Client: The target is a universal stress protein from Arcanobacterium: MTVLIPVRASDLECEAINFGIEYVQTHNEQLRVFLDFASMPQDFANLAEYIQEQIGNLTQKLADAGVDFRVDPVLNGEDLVEKIAAVVDPHGTDTVIVTLKSKTSQVKVQLGSQIQRILLDVPCSVLVRRPSVPDLSAK

The starting binder is a nanobody, numbered sequentially along its chain: EVKLVESGGGLVQPGGSLRLSCAASGSISGFILMGWYRQTPGKQRDLVADILSNGGANYGDSVKGRFTISRDNTKNTVYLQMNSLKPEDTAVYYCYGFSYTAPRYWGQGTQVTVSS

Modelled complex:
Amino acid sequence: MTVLIPVRASDLECEAINFGIEYVQTHNEQLRVFLDFASMPQDFANLAEYIQEQIGNLTQKLADAGVDFRVDPVLNGEDLVEKIAAVVDPHGTDTVIVTLKSKTSQVKVQLGSQIQRILLDVPCSVLVRRPSVPDLSAK
Amino acid sequence: EVKLVESGGGLVQPGGSLRLSCAASGSISGFILMGWYRQTPGKQRDLVADILSNGGANYGDSVKGRFTISRDNTKNTVYLQMNSLKPEDTAVYYCYGFSYTAPRYWGQGTQVTVSS
């Protein structure tokens, strides 16, 4: 039984990773993170060094948290949704966790095309999270 | 338990060639990235080359065009072909890698000496 989380390579401190860590610690499950580099600009300076750095940072963060984990990078020419779909057991209890993006108003959220593809094409349960509500003291 | 074991180092004359190998021992799910750093005494390790599971390779500026990295994913082994060796290539060469399920591993190092 595995909890699967897609994460942009630029966002290793996102709420989704922290939620996933706590979730698997409570349920004694494996956390499998798909680290998405596939949408990086073609002219991104020092892309190879950046890939190495982000993989190292994420694997270290997960090791330090003491969770049973696996990190799968999604590289140029690869498709995130297809890679997730290829590893889920359609007859099992795997769960994909996705986090919606806030719109400008912070109250409304967006359903991106990649999440739509996950909902339609990945044969497992999908837990859809809303992002944390910002501090309301700033009117 | 996973260990990285380097081989193929030694003494060679300037202009010569060497081929380094690094194999992972132990039961593992494979490596996302494998590569090489080198270190001279009193200095920090410098990137030589690394290679991703899809074959994407990266080289340090001082070795581009002279060194070639390759890997065999079925054996969890990385190779470094070093051609046109120079005295400044003299260093201890360390293998490194990231597995899918653990942070960065380092090998124990192998000495490469380029001297006439």

Consultant: All structures and binding effects discussed here are computed predictions, not measurements.

Client: The first candidate is L33Y, in CDR1, where the leucine rests against target Q52. Is it predicted to bind more strongly?

Consultant: No, it is predicted to bind far more weakly, with no reliable binding arrangement. The aromatic ring may be too bulky beside the target helix. The starting design remains the reference.

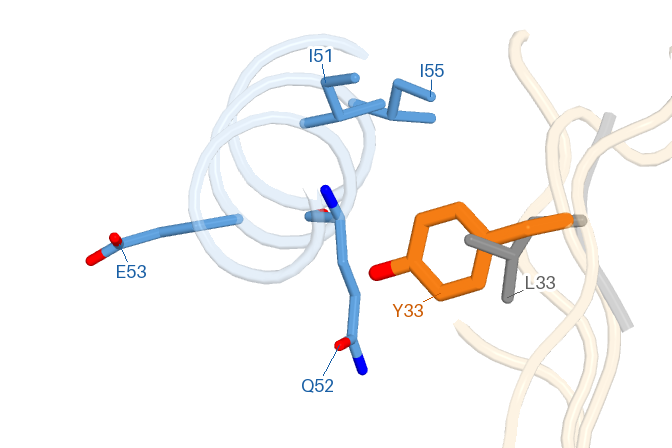
Binder L33Y near target I51, Q52, E53 and I55, with the old side chain gray, the new one orange and target residues blue. Throughout, dashed lines are the polar contacts of just the one model drawn; the text counts only contacts that most of the models share.

Client: How does L33I, replacing that same leucine beside target Q52, affect recognition?

Consultant: Predicted recognition improves, and this becomes the reference. The binder shifts, and I33 meets target A48, I51 and Q52. Binder L52 gains target L47 and A48, and binder N54 hydrogen-bonds to the target's N76 backbone, while binder I32, Y37 and N58 each lose a contact. Isoleucine branches closer to the backbone, which may fit the helix surface better.

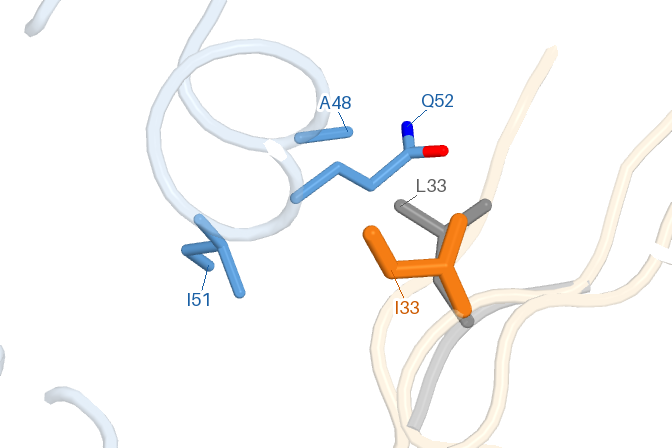
Binder L33I beside target A48, I51 and Q52.

Client: Does I33K, replacing the isoleucine against target A48, I51 and Q52, make the binder stickier?

Consultant: No, it is predicted to be much less sticky, and finds no dependable position on the target. Lysine probably brings a charge that is costly to bury in this largely nonpolar patch. I33 stays.

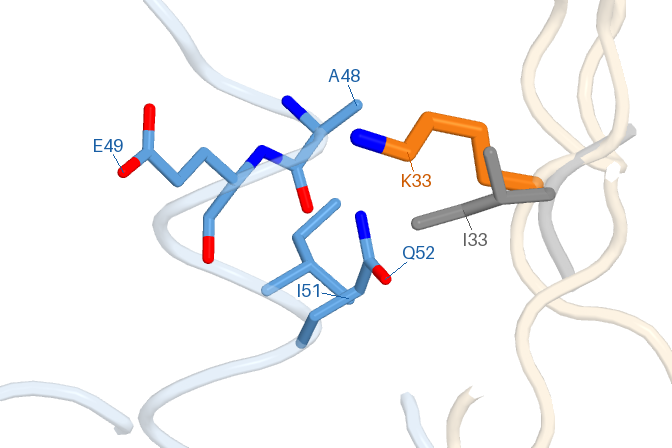
Binder I33K with target A48, E49, I51 and Q52.

Client: In CDR3, F98 lies against target Q52 and I55, while T101 has no lasting contact. Is F98L+T101R a gain-of-affinity pair?

Consultant: No, it reduces predicted affinity and is dropped. The binder moves, L98 keeps only target I55, and binder L52 loses target L47. R101 forms a salt bridge with target D68 but sits near the positive target R70, so repulsion may offset the attraction. Neither mutation can be blamed individually.

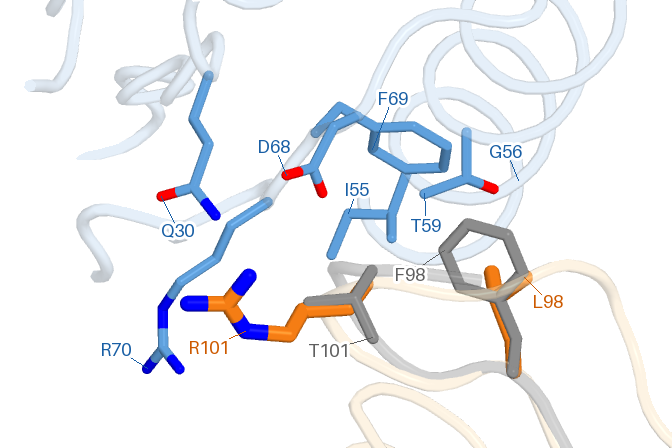
Binder F98L+T101R among target I55, G56, T59, D68 and R70.

Client: Does F98Y, changing only the ring that touches target Q52 and I55, make a weaker binder?

Consultant: Yes, a weaker one by prediction, so the reference stands. Y98 contacts target I55 and G56 in a shifted arrangement. Some contacts appear elsewhere, but binder I33 loses target A48 and I51, and binder L52 loses target L47. The added hydroxyl has no evident partner and may be awkward to accommodate.

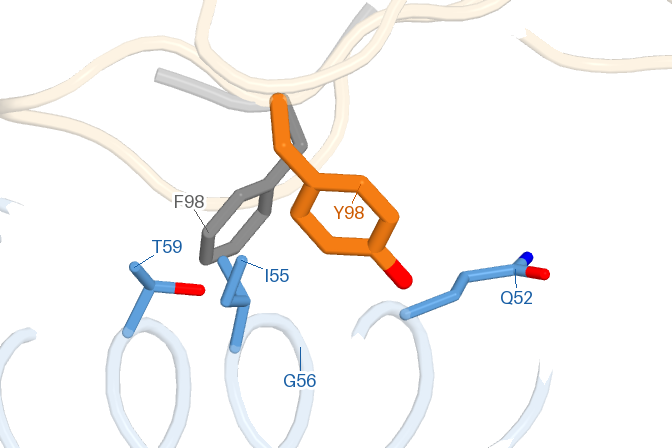
Binder F98Y beside target Q52, I55, G56 and T59.

Client: Binder G56, in CDR2, has no steady contact, and R104, in CDR3, hydrogen-bonds to target Q52. Is G56R+R104K predicted to bind more strongly?

Consultant: No, predicted binding is comparable, and the reference is unchanged. R56 hydrogen-bonds to the backbone of target Q42 and F44 and leans on target L47, while K104 only grazes target Q52. A gain and a loss may cancel, or both may matter little.

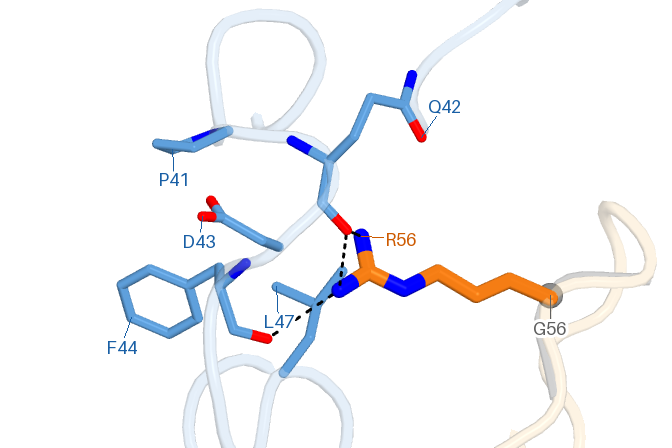
Binder G56R near target Q42, F44 and L47.

Client: Y100, in CDR3, lightly brushes target I55, T59, R70, V71 and P73, and R104 bonds to target Q52. What does Y100F+R104L do to recognition?

Consultant: Predicted recognition suffers badly, and neither mutation is kept. F100 lies against target R70, L104 scarcely reaches target Q52, and binder Y96 loses both its hydrogen bond and its packing with that glutamine. Leucine cannot replace arginine's hydrogen bond, so a disrupted polar network is plausible, though the pair obscures each mutation's share.

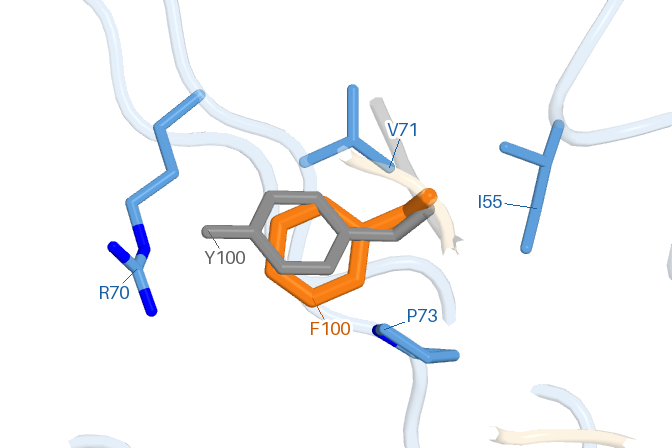
Binder Y100F with target I55, R70, V71 and P73.

Client: Binder I33 contacts target A48, I51 and Q52, and binder L52, in CDR2, contacts target L47, A48 and I51. Does I33L+L52I make it stickier?

Consultant: No, far less sticky in the prediction, with no credible docking, so both are discarded. Composition is unchanged, which points to shape: both side chains meet the same stretch of helix, where branching may matter. Restoring L33 undoes an earlier gain, but the separate effect of L52I is unknown.

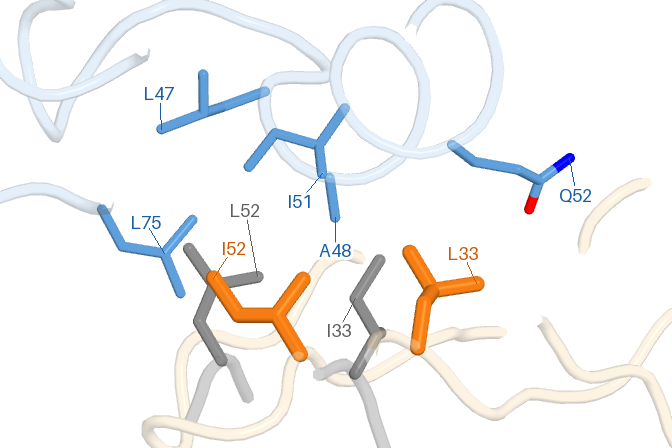
Binder I33L+L52I near target L47, A48, I51, Q52 and L75.

Client: Is Y100F alone a gain-of-affinity mutation, given the tyrosine's light contacts around target R70, V71 and P73?

Consultant: No, it reduces predicted affinity, and Y100 stays. F100 settles against target V71 and P73, so the contacts do not explain the loss. The hydroxyl may suit this partly polar edge. The larger drop with Y100F+R104L suggests that R104L adds harm of its own.

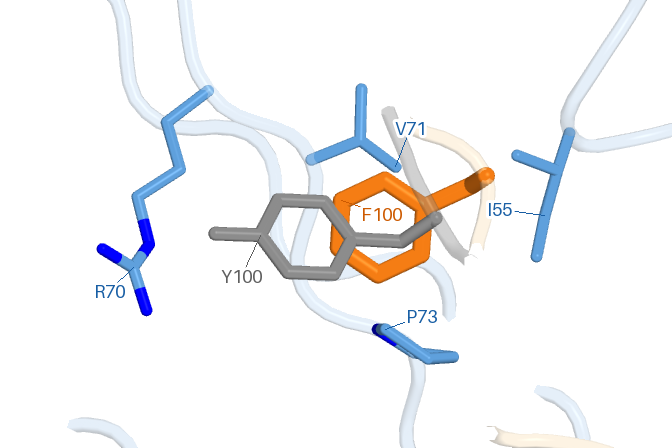
Binder Y100F beside target I55, R70, V71 and P73.

Client: Does Y100G, removing that lightly touching side chain altogether, make a weaker binder?

Consultant: Yes, it is predicted to be weaker and is set aside. G100 just skims target I55, and binder Y96 again loses its hold on target Q52. Glycine may loosen CDR3. Since phenylalanine also falls short, the whole tyrosine seems useful, both ring and hydroxyl.

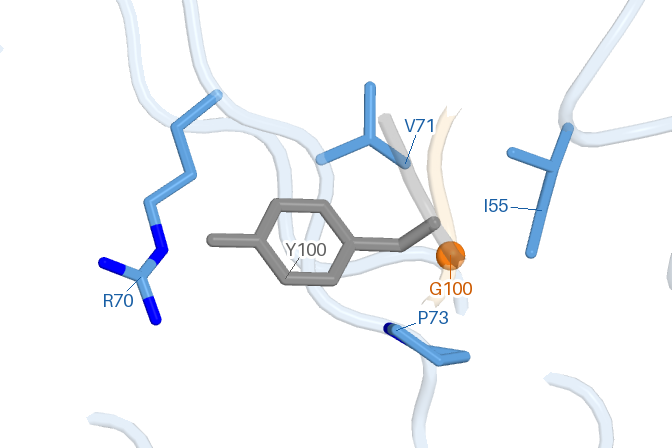
Binder Y100G with target I55, R70, V71 and P73.

Client: Is F98I, replacing the phenylalanine against target Q52 and I55, predicted to bind more strongly?

Consultant: Yes, it is predicted to bind more strongly and becomes the reference. I98 makes only glancing contact with target Q52, I55, G56 and T59, but the binder repositions. Its Y37 and D50 now hydrogen-bond to target Q52, and its I32 meets target I55, although I33 and L52 give up some packing. A compact side chain may let these groups approach. Leucine brings no such gain alongside T101R, so branching could matter as well as size.

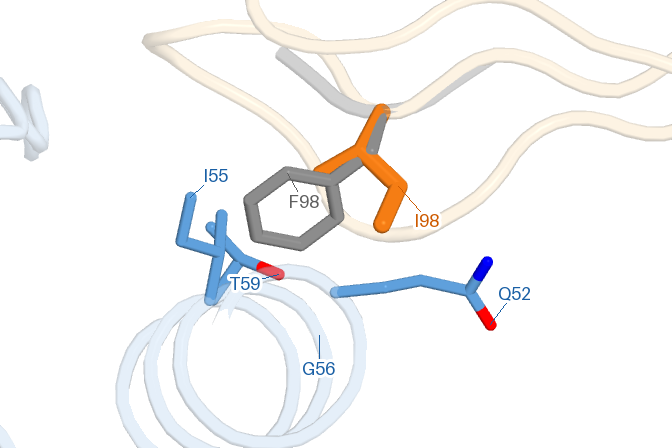
Binder F98I near target Q52, I55, G56 and T59.

Client: N58, in CDR2, touches target A48, while R104 hydrogen-bonds to and lies against target Q52. How does N58M+R104S affect recognition?

Consultant: Predicted recognition suffers, and the reference holds. M58 still touches target A48 and binder I33 gains target I55, but S104 makes no lasting contact. Serine is probably too short to reach target Q52, though the methionine could also contribute to the loss.

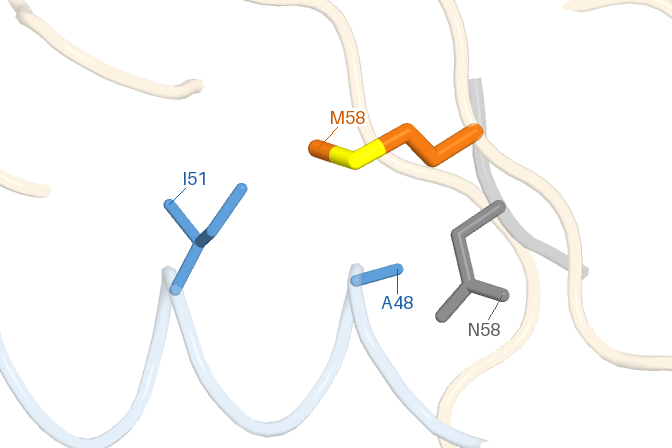
Binder N58M beside target A48 and I51.

Client: Neither S53 nor G56 in the binder's CDR2 has a steady contact. Does S53Y+G56R make it stickier?

Consultant: Yes, it is predicted to be stickier, and this is the new reference. Y53 rests on target P73 and L75 and hydrogen-bonds to target E78, K83 and the P73 backbone. R56 only brushes target L47, I51 and N76, while binder I98 now sits against target T59. Tyrosine seems well suited to a nonpolar patch with a polar rim, but without S53Y alone, the credit belongs to the pair.

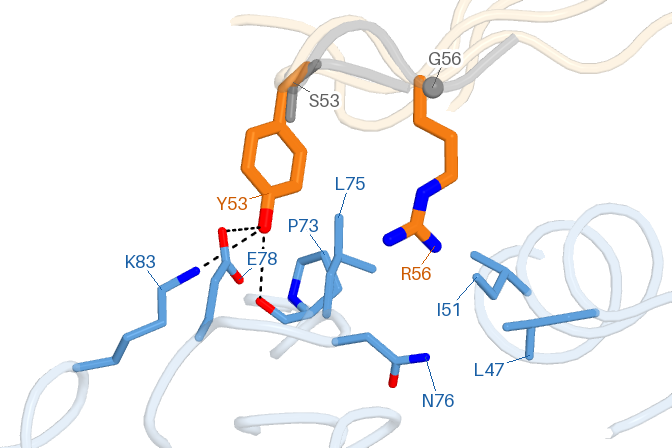
Binder S53Y+G56R among target L47, I51, P73, L75, N76, E78 and K83.

Client: Is I98D, replacing the isoleucine against target T59, a gain-of-affinity mutation?

Consultant: No, predicted affinity falls sharply, and no convincing complex emerges. Aspartate would probably have to shed water beside target I55 and G56 without a positive partner. I98 stays.

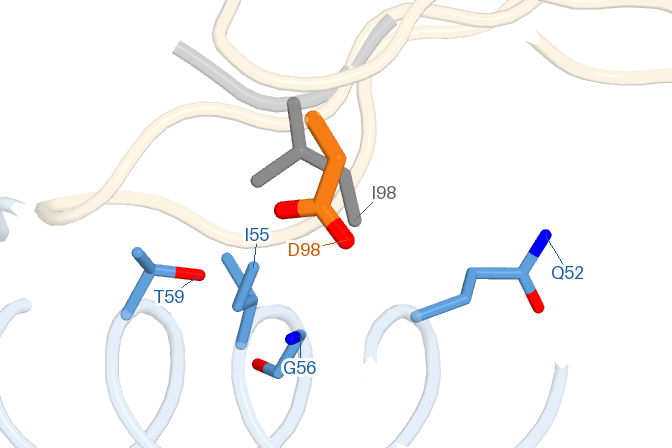
Binder I98D near target Q52, I55, G56 and T59.

Client: Binder T101 now touches target R70. Does T101L make a weaker binder?

Consultant: Yes, a much weaker one in the prediction, with no trustworthy placement, so it is not kept. The contacts offer little explanation. A small polar residue may suit this charged neighborhood or the loop's shape, which would also fit the loss with F98L+T101R.

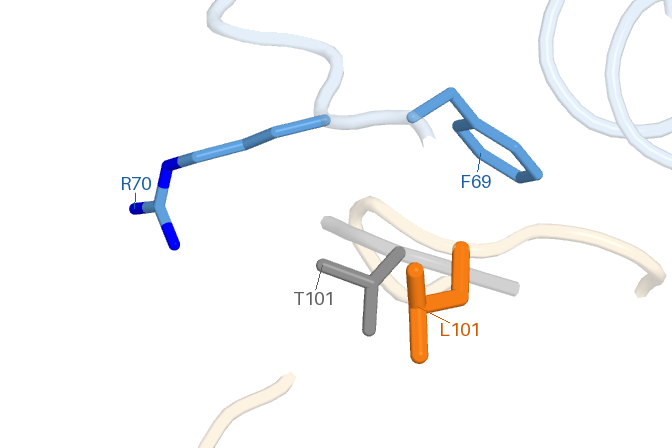
Binder T101L beside target F69 and R70.

Client: Which design is best overall?

Consultant: The one carrying L33I+S53Y+G56R+F98I, which has a confidently modelled interface and is predicted to bind far better than the start: EVKLVESGGGLVQPGGSLRLSCAASGSISGFIIMGWYRQTPGKQRDLVADILYNGRANYGDSVKGRFTISRDNTKNTVYLQMNSLKPEDTAVYYCYGISYTAPRYWGQGTQVTVSS

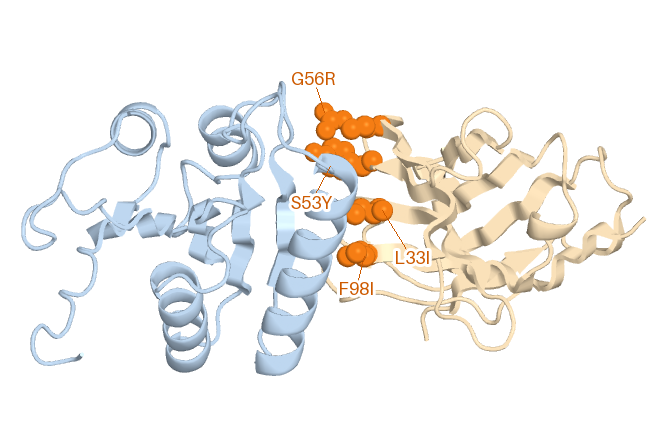
The final complex, with the target pale blue, the binder pale orange and side chains that differ from the start as orange spheres.

Client: What does this target want from a binder?

Consultant: The predictions favor hydrogen-bonding partners around target Q52, supplied by binder Y37, D50 and Y96, with nonpolar packing alongside. Binder I32 covers target I55, V71 and P73, and binder L52 covers target I51 and L75. Isoleucine is the favored residue among those tried at binder positions 33 and 98, against target Q52 and T59 respectively.

Around that center, they favor binder Y53, introduced with R56, reaching from target P73 and L75 to E78 and K83. Binder Y100 and the small, polar T101 suit target R70, with Y100 also pairing backbone to backbone with target V71. Binder N58 and P103 touch the helix at target A48 and at T59, Q60 and A63.

On the binder, the predictions argue against tyrosine or lysine at 33, tyrosine or aspartate at 98, trimming Y100 and enlarging T101. Less certainly, because these mutations come only in pairs, they favor keeping L52 and a long polar side chain at 104.